Biochemist: The target is a pentraxin family member from Pocillopora: MPFQLFLLGYLLVFPAPRSIENYAMKYPAIPSDLSQLSLCFFVKVVTDQKLQSIFSYAKLDENDIYAESSPTETALGINDKHGSFNASVYDGAWHHLCFTWENTYGELRLYKNGQFEGQHMGFEVGYTVRSGGHLVLGQDQDTVGGGFELENTLNSQLAEVNMWDRVLSEKEIAAQYTNCRIPSGSVVTWSEFKTLTHGSVIVKH

The starting binder is a nanobody, numbered sequentially like the target: QVQLVESGGALVQPGGSLRLSCAASGFISSLRKMRWYRQAPGKEREWVAGMYVSSGFKSYEDSVKGRFTISRDDARNTVYLQMNSLKPEDTAVYYCNVKQKGNYWGQGTQVTVSS

A model of the two together, with the target as the first chain:
């Protein structure tokens, strides 16, 4: 699975030592307001047992969307509300993670390696993610477009970070992992980040 | 609206120990994490330690790892920083922080390590 991923595209390496200079950034990002989303990616955590700040998006607030992992949980935040799942990716292997969310019933779901891990109901019902913000890989944002802090960085490898403006089906999510069929995201597309890196981030083919 | 009050700062000799407390009050719905920062004279404020409220996961800045321990009283909205093997370089004002629709800071507590 991850082996074929390298043959078909690229990955980003966020190396040690951790640095606030190591990130990829797109601004403006997300072309239209979101009442639904799916965020999927592959991650390989190095031996570092610290927080991994994978994805952050800020428009109205520095915490409009964030995705992060620790040794004991994996989480998506929307509108500064924390949606935690008891799932770990800290075993040195590649893992596929997909979050889905919609604002009608507030259903937030996590899939790990193509399998359902859990859900929250009533998560940010009625909230709309505003378009045109700052999207950052490898740093959390403590201010819109910045506020990078060393404790909120990434020391991992990332591939195929994509976002859609709809809730992907379980079949679609499983196909990304099982069959390595990774469609481009409709609102965030992995191919864009190859030339948007900063600092010591390595583009590896 | 969250209010944070730090306490426990003192003058201590190198090699000594202190325990800082941060009491949180006001409306606290669902906290992501509680953090400790410090600021030495003439330096920028730096992150020291953090704890995820939901999982209990703890993290530390490298220079304090193994000497400082963050913990929480589950029955109270209080987080602690146990500081052991203190060094003159640990001299700073220590701040408690919560980020929840903005940043909330306490007023700080002074720790001074000198012989």
């Amino acid at each position: 699975m991850p082996f074929q991923l390298f043959l078909l595209g690229y990955l980003l390496v966020f190396p040690a030592p951790r640095s606030i200079e190591n990130y990829a950034m797109k601004y403006p990002a997300i072309p239209s307001d979101l009442s639904q989303l799916s965020l999927c990616f592959f991650v390989k955590v190095v031996t570092d047992q610290k927080l991994q700040s994978i994805f952050s998006y800020a428009k109205l607030d520095e915490n409009d969307i964030y995705a992060e992992s620790s040794p004991t949980e994996t989480a998506l935040g929307i509108n500064d509300k924390h949606g935690s799942f008891n799932a770990s990716v800290y075993d040195g292997a590649w893992h596929h993670l997909c979050f889905t969310w919609e604002n009608t019933y507030g259903e937030l779901r996590l899939y790990k390696n193509g399998q359902f891990e859990g859900q929250h109901m009533g998560f940010e019902v009625g909230y709309t993610v505003r378009s045109g913000g700052h999207l950052v890989l490898g740093q959390d944002q403590d201010t819109v477009g910045g506020g990078f802090e060393l404790e909120n960085t990434l020391n991992s490898q990332l591939a195929e970070v994509n976002m859609w403006d709809r809730v992907l089906s379980e079949k679609e999510i499983a196909a990304q992992y099982t069959n390595c069929r990774i469609p481009s995201g409709s609102v965030v597309t992995w191919s864009e980040f190859k030339t948007l890196t900063h600092g010591s981030v390595i583009v590896k083919h | 609206q969250v209010q944070l009050v730090e306490s426990g700062g003192a003058l201590v000799q190198p090699g000594g120990s202190l325990r800082l407390s941060c009491a949180a009050s006001g409306f606290i719905s669902s906290l992501r994490k509680m953090r400790w920062y410090r600021q030495a004279p003439g330096k920028e404020r730096e992150w020291v330690a953090g704890m995820y409220v939901s999982s209990g996961f703890k993290s530390y800045e490298d220079s304090v790892k193994g000497r400082f321990t963050i913990s929480r009283d589950d029955a109270r909205n209080t987080v602690y920083l146990q500081m052991n093997s203190l060094k003159p370089e640990d001299t700073a004002v220590y701040y408690c922080n919560v980020k929840q629709k903005g940043n909330y800071w306490g007023q700080g507590t002074q720790v001074t390590v000198s012989s």

Structural biologist: All the structures and effects on binding here come from computer predictions, not measurements.

Biochemist: The first candidate has arginine in place of the binder's Lys101, in CDR3, which hydrogen-bonds to the target's Asn79 and Asp80. Does that change predicted binding at all?

Structural biologist: Not really, it's neutral. Arginine keeps the bond to Asn79 and trades Asp80 for a salt bridge to the target's Asp61, apparently an even exchange. The starting design stays the parent.

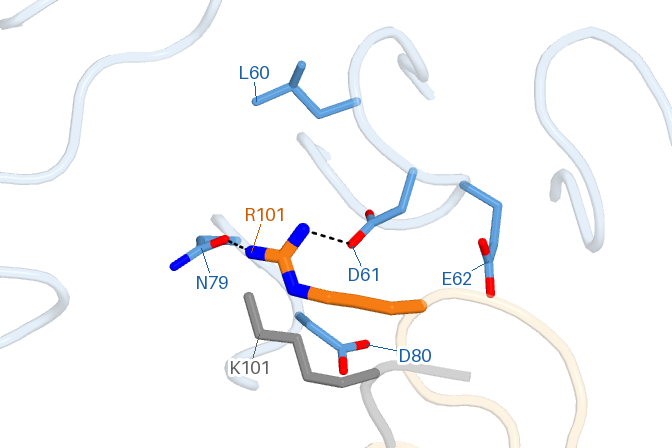
Arginine in place of Lys101 near Asp61, Asn79 and Asp80, with the old side chain gray, the new one orange and target residues blue. These views use one predicted model apiece and draw its polar contacts as dashes; some don't hold up in repeat predictions, and the text doesn't count them.

Biochemist: Take lysine in place of Arg32, in CDR1, with asparagine in place of Phe57, in CDR2. Arg32 lies against the target's Tyr66 and pairs with Glu68 and Asp140, while Phe57 covers its Lys50, Ser70 and Pro71. Is this bad news for predicted binding?

Structural biologist: Yes, very bad. No reliable binding arrangement emerges. Lysine keeps the charge but has fewer hydrogen-bond donors, and asparagine lacks the ring, so either could be responsible.

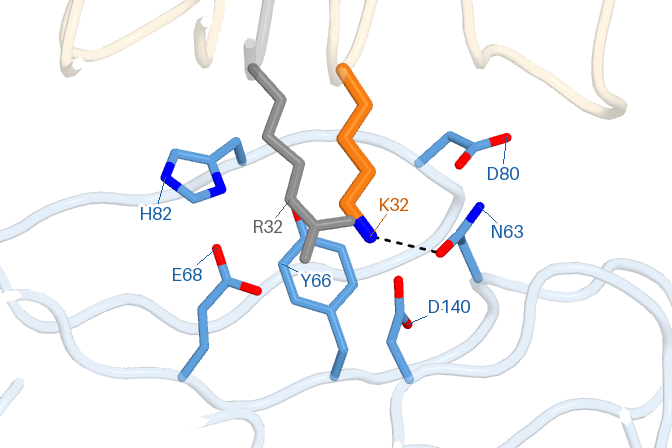
Lysine in place of Arg32, with the target's Tyr66, Glu68 and Asp140.

Biochemist: Is a candidate with only alanine in place of Phe57, the ring over the target's Pro71, a stronger predicted binder than the parent?

Structural biologist: No, weaker, and its placement is uncertain. Aromatic rings stack well against proline, and a methyl group probably leaves that surface uncovered.

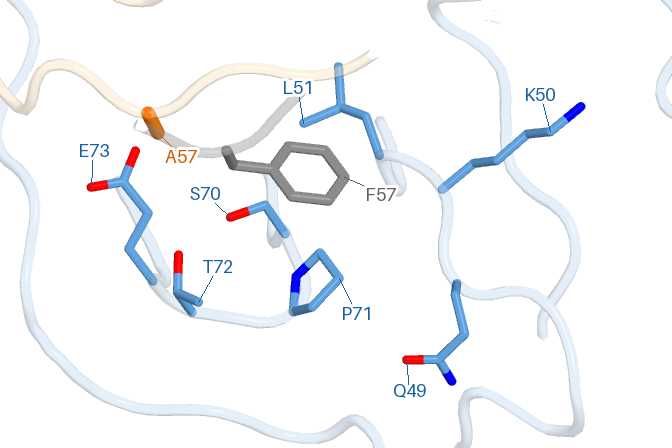
Alanine in place of Phe57, with the target's Lys50, Ser70 and Pro71.

Biochemist: The binder's Tyr52, in CDR2, touches the target's Leu51, Glu68 and Glu73, hydrogen-bonding to Glu68. With leucine in its place, is the modelled hold any different?

Structural biologist: Yes, it holds better, and this becomes the parent. Leucine touches only Leu51, a good hydrophobic match. The binder's Ser54 now rests against the target's His82, and its Gln100 bonds to Asp80, so the smaller side chain may let the loops settle more favorably.

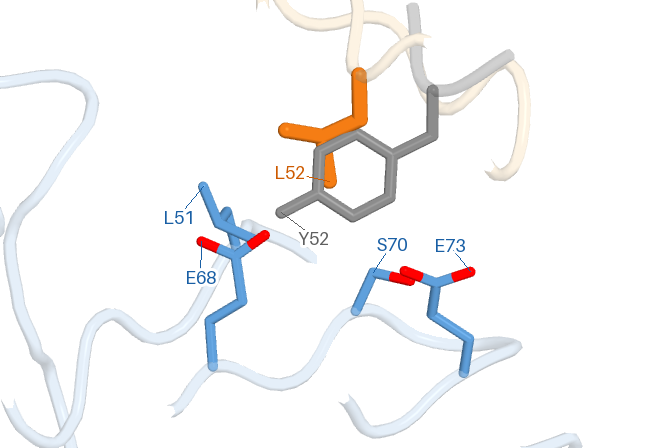
Leucine in place of Tyr52, with the target's Leu51, Glu68 and Glu73.

Biochemist: The binder's Lys33, in CDR1, now pairs with the target's Asp140 and hydrogen-bonds to Asn152. Does proline in its place affect predicted binding?

Structural biologist: Yes, it weakens it greatly, leaving no dependable model of the complex. Proline can make neither interaction, and its rigid backbone may distort the loop.

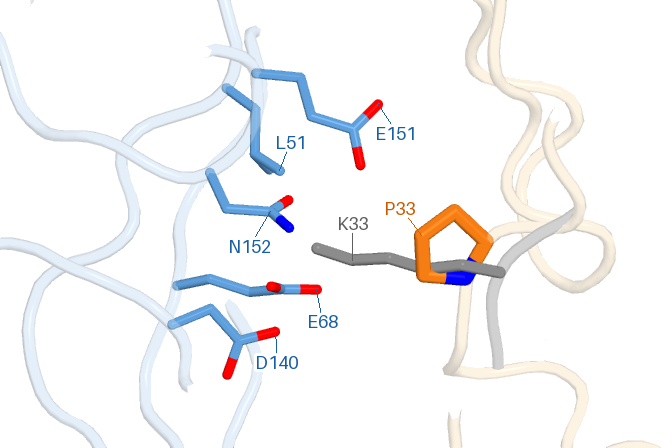
Proline in place of Lys33, laid onto the parent's pose near the target's Asp140 and Asn152.

Biochemist: Consider methionine in place of Arg35, in CDR1, with threonine in place of Ser54. Arg35 forms salt bridges with the target's Asp142 and Glu151, and Ser54 bonds to its Glu73 and His82. Should we expect binding to suffer?

Structural biologist: Yes, severely. Methionine only grazes Glu151, and threonine sits against the target's Ser84 without serine's hydrogen bonds. Removing a positive charge between two acids is a plausible cause, but the edits can't be separated.

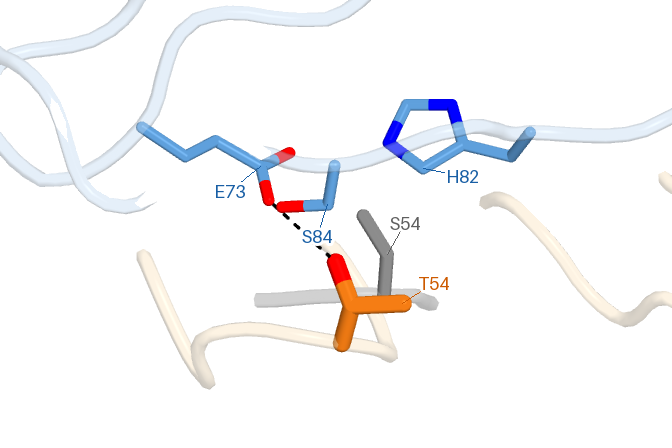
Threonine in place of Ser54, with the target's Glu73, His82 and Ser84.

Biochemist: The binder's Lys99, in CDR3, pairs with the target's Asp140 and Asp142 and bonds to the Gln141 backbone. Is isoleucine in its place predicted to beat the parent?

Structural biologist: No, it's weaker. Isoleucine just brushes the target's Asn63 and Asp142, and the binder's Gln100 and Asn103 also lose hydrogen bonds. This acidic loop seems to need a positive partner.

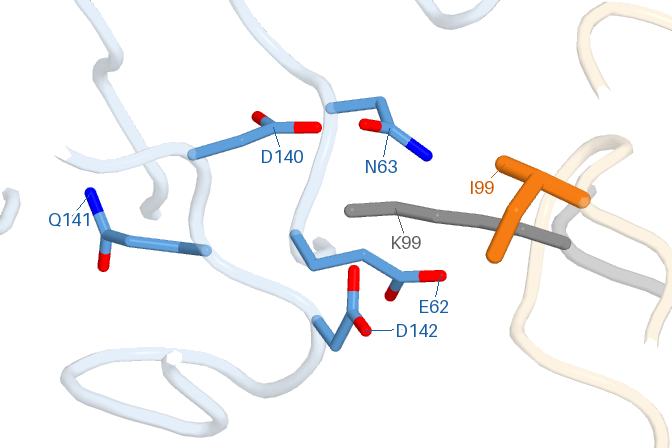
Isoleucine in place of Lys99, with the target's Asp140, Gln141 and Asp142.

Biochemist: In this parent, Phe57 touches the target's Lys50, Leu51, Ser70 and Pro71. If we put aspartate in its place, does the predicted grip change?

Structural biologist: Yes, it loosens. Aspartate hydrogen-bonds to the target's Ser70 and Thr72 and still touches Pro71, but leaves Lys50 and Leu51. The new bonds probably don't repay the cost of stripping water from a charge and losing the ring.

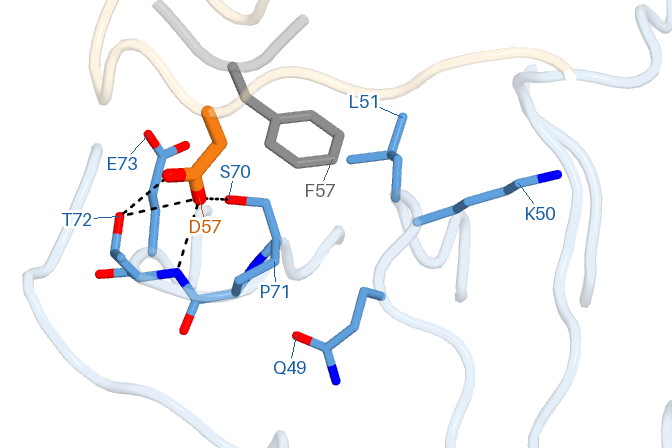
Aspartate in place of Phe57, with the target's Ser70, Pro71 and Thr72.

Biochemist: The binder's Gly50, in CDR2, has no consistent contact with the target. Does proline in its place do anything to computed binding?

Structural biologist: Not really. Proline reaches the target's Glu151, but the salt bridge from the binder's Lys33 to Asp140 goes, as do contacts with His82 and Asp80. These may cancel out, and the parent keeps glycine.

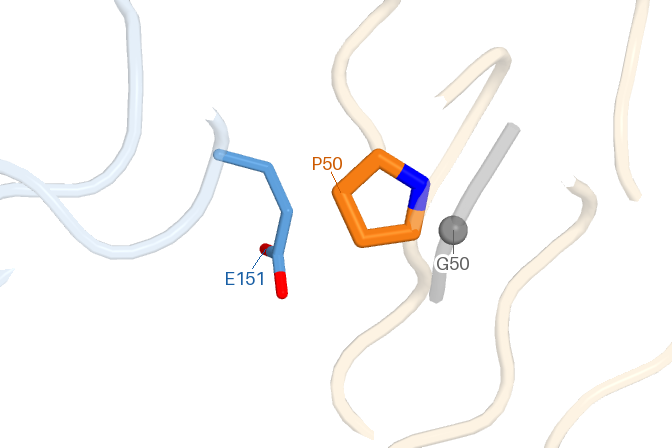
Proline in place of Gly50, beside the target's Glu151.

Biochemist: Take tyrosine in place of Phe57, which covers the target's Leu51 and Pro71, with leucine in place of Lys101, which now engages its Asp61, Asn79 and Asp80. Is the prediction bad news?

Structural biologist: Yes, binding looks far weaker, with no trustworthy arrangement. Leucine can't supply the charge that lysine and arginine both offer that acidic patch. Tyrosine's added hydroxyl might also interfere, though, so neither edit can be singled out.

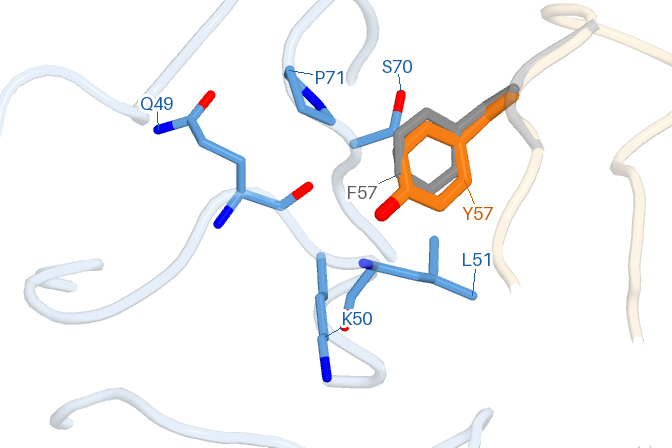
Tyrosine in place of Phe57, laid onto the parent's pose near the target's Leu51 and Pro71.

Biochemist: What about alanine in place of Arg32, with valine in place of Leu52? Arg32 engages the target's Asn63, Tyr66, Glu68 and Asp140, and Leu52 touches its Leu51. Is this a stronger predicted binder?

Structural biologist: No, much weaker, and the binder can't be placed with confidence. Alanine gives up arginine's reach and polar contacts, while valine may fall short of Leu51. Either or both could matter.

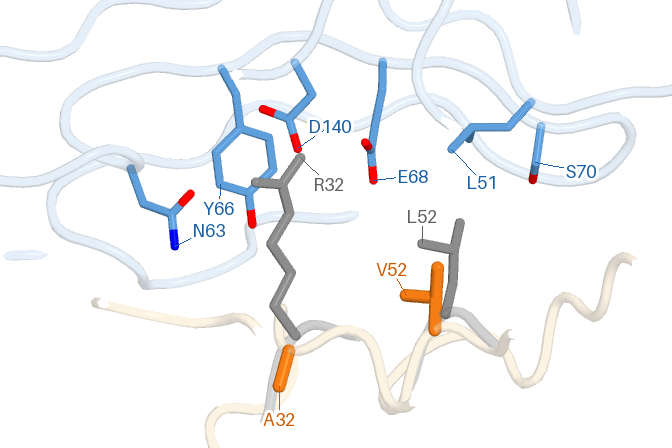
Alanine in place of Arg32 and valine in place of Leu52, laid onto the parent's pose near the target's Leu51, Tyr66, Glu68 and Asp140.

Biochemist: With only histidine in place of Arg32, which pairs with the target's Glu68 and Asp140, is the expected hold any different?

Structural biologist: Not really, it's about the same. Histidine hydrogen-bonds to the target's Tyr66 and Glu68 and nestles against Tyr66 and His82. That apparently offsets the lost salt bridges, so they aren't indispensable. The parent keeps arginine.

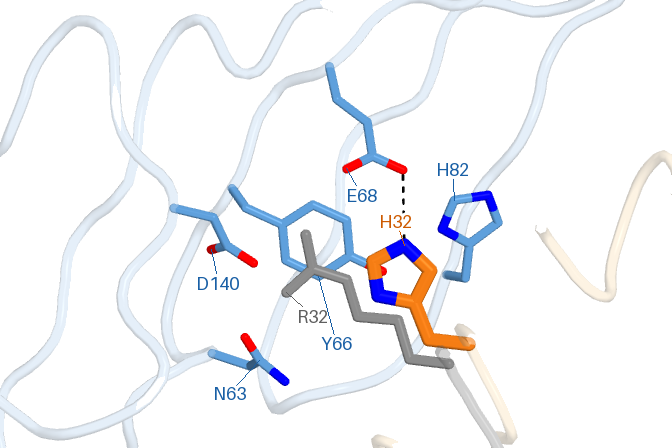
Histidine in place of Arg32, with the target's Tyr66, Glu68 and His82.

Biochemist: Now take two CDR1 edits, alanine in place of Leu31 and tyrosine in place of Lys33. Leu31 has no lasting target contact, while Lys33 binds the target's Asp140 and Asn152. Do they change predicted binding?

Structural biologist: Yes, they strengthen it, and both pass into the new parent. Tyrosine lies against the target's Leu51, Glu68 and Asn152 and hydrogen-bonds to the latter two. The binder's Tyr37 also gains a bond to Glu151, though Phe57 leaves Lys50 and Leu51. A ring with a hydroxyl plausibly suits this partly hydrophobic, partly polar spot. Ala31 makes no steady contact, but it could contribute indirectly.

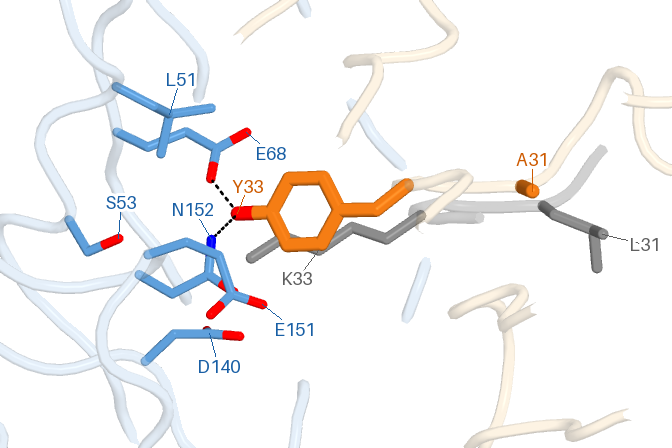
Tyrosine in place of Lys33 and alanine in place of Leu31, with the target's Leu51, Glu68 and Asn152.

Biochemist: Is glycine in place of that Tyr33, which spans the target's Leu51, Glu68 and Asn152, bad news for modelled binding?

Structural biologist: Yes, it's far weaker. Glycine keeps no regular contact and may loosen the loop. That suggests the side chain matters, though it doesn't show how much of the earlier gain came from tyrosine.

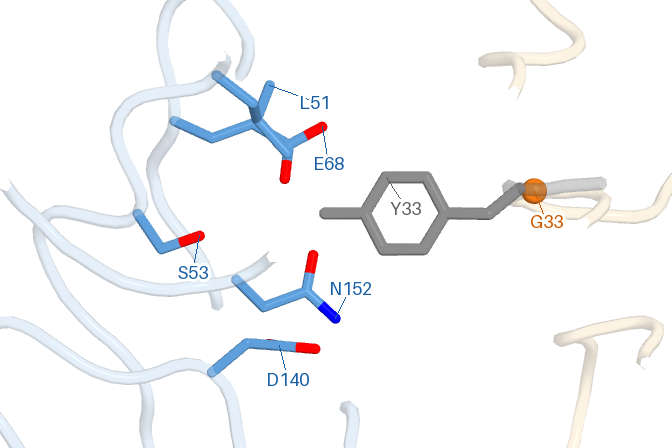
Glycine in place of Tyr33, with the target's Leu51, Glu68 and Asn152.

Biochemist: Phe57 now rests on the target's Ser70 and Pro71. Does valine in its place give a stronger predicted binder than the parent?

Structural biologist: No, a far weaker one. Valine touches only the target's Thr72. Taken with alanine and aspartate, this suggests the site needs a broad ring, and that being hydrophobic isn't enough.

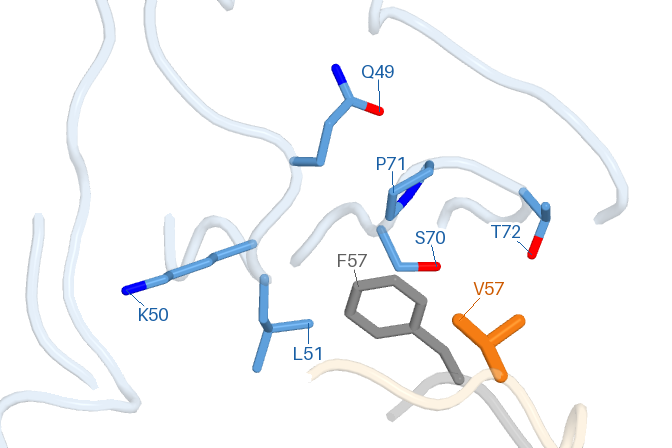
Valine in place of Phe57, with the target's Ser70, Pro71 and Thr72.

Biochemist: Arg32 still engages the target's Asn63, Tyr66, Glu68 and Asp140. With tyrosine in its place, does the predicted hold change?

Structural biologist: Yes, it weakens. Like histidine, tyrosine lies against the target's Tyr66 and His82, but it bonds to Asp80 and misses Glu68. The binder's Tyr33 also loses its bonds to Glu68 and Asn152, so the larger ring may disturb its neighbor.

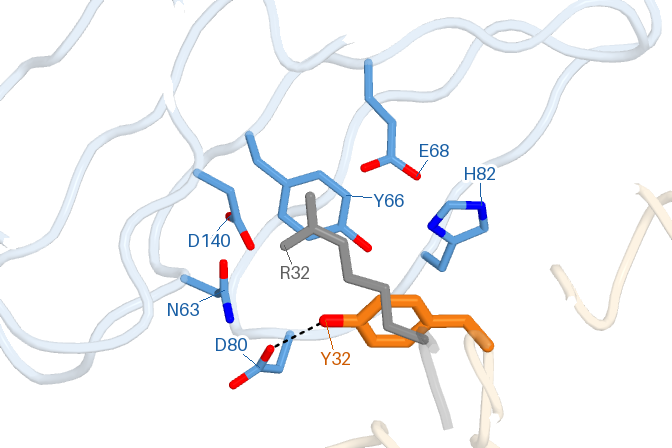
Tyrosine in place of Arg32, with the target's Tyr66, Asp80 and His82.

Biochemist: Which design comes out best overall?

Structural biologist: The one with alanine in place of Leu31, tyrosine in place of Lys33 and leucine in place of Tyr52. It is predicted to bind far better than the start, with moderate confidence in the interface.

Its sequence is: QVQLVESGGALVQPGGSLRLSCAASGFISSARYMRWYRQAPGKEREWVAGMLVSSGFKSYEDSVKGRFTISRDDARNTVYLQMNSLKPEDTAVYYCNVKQKGNYWGQGTQVTVSS

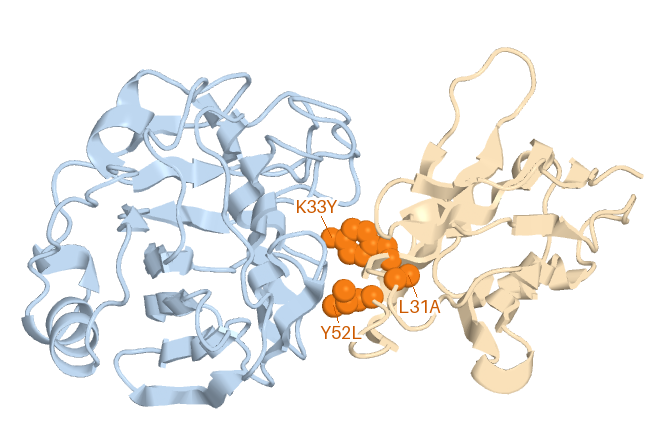
The whole final complex, with the target pale blue, the binder pale orange and the side chains that differ from the start as orange spheres.

Biochemist: What does this target want from a binder?

Structural biologist: The predictions favor positive charge facing its acidic loops, above all Lys99 against the target's Asp140 and Asp142. They probably also favor Arg35 against Asp142 and Glu151, and lysine or arginine at 101 near Asp61, though those charges are removed only in paired edits. Binder position 32 does best with arginine or histidine, both of which reach the target's Tyr66 and Glu68.

They also favor tyrosine at 33, alongside Ala31, spanning the target's Leu51, Glu68 and Asn152. Leucine does better than tyrosine at 52, and Phe57 should stay over the target's Ser70 and Pro71. Ser54 supplies hydrogen bonds to its Glu73 and His82, though their worth isn't isolated.

The things to avoid are glycine or proline at 33, tyrosine at 32, small or acidic side chains at 57, and hydrophobic replacements for the charges facing the acidic loops.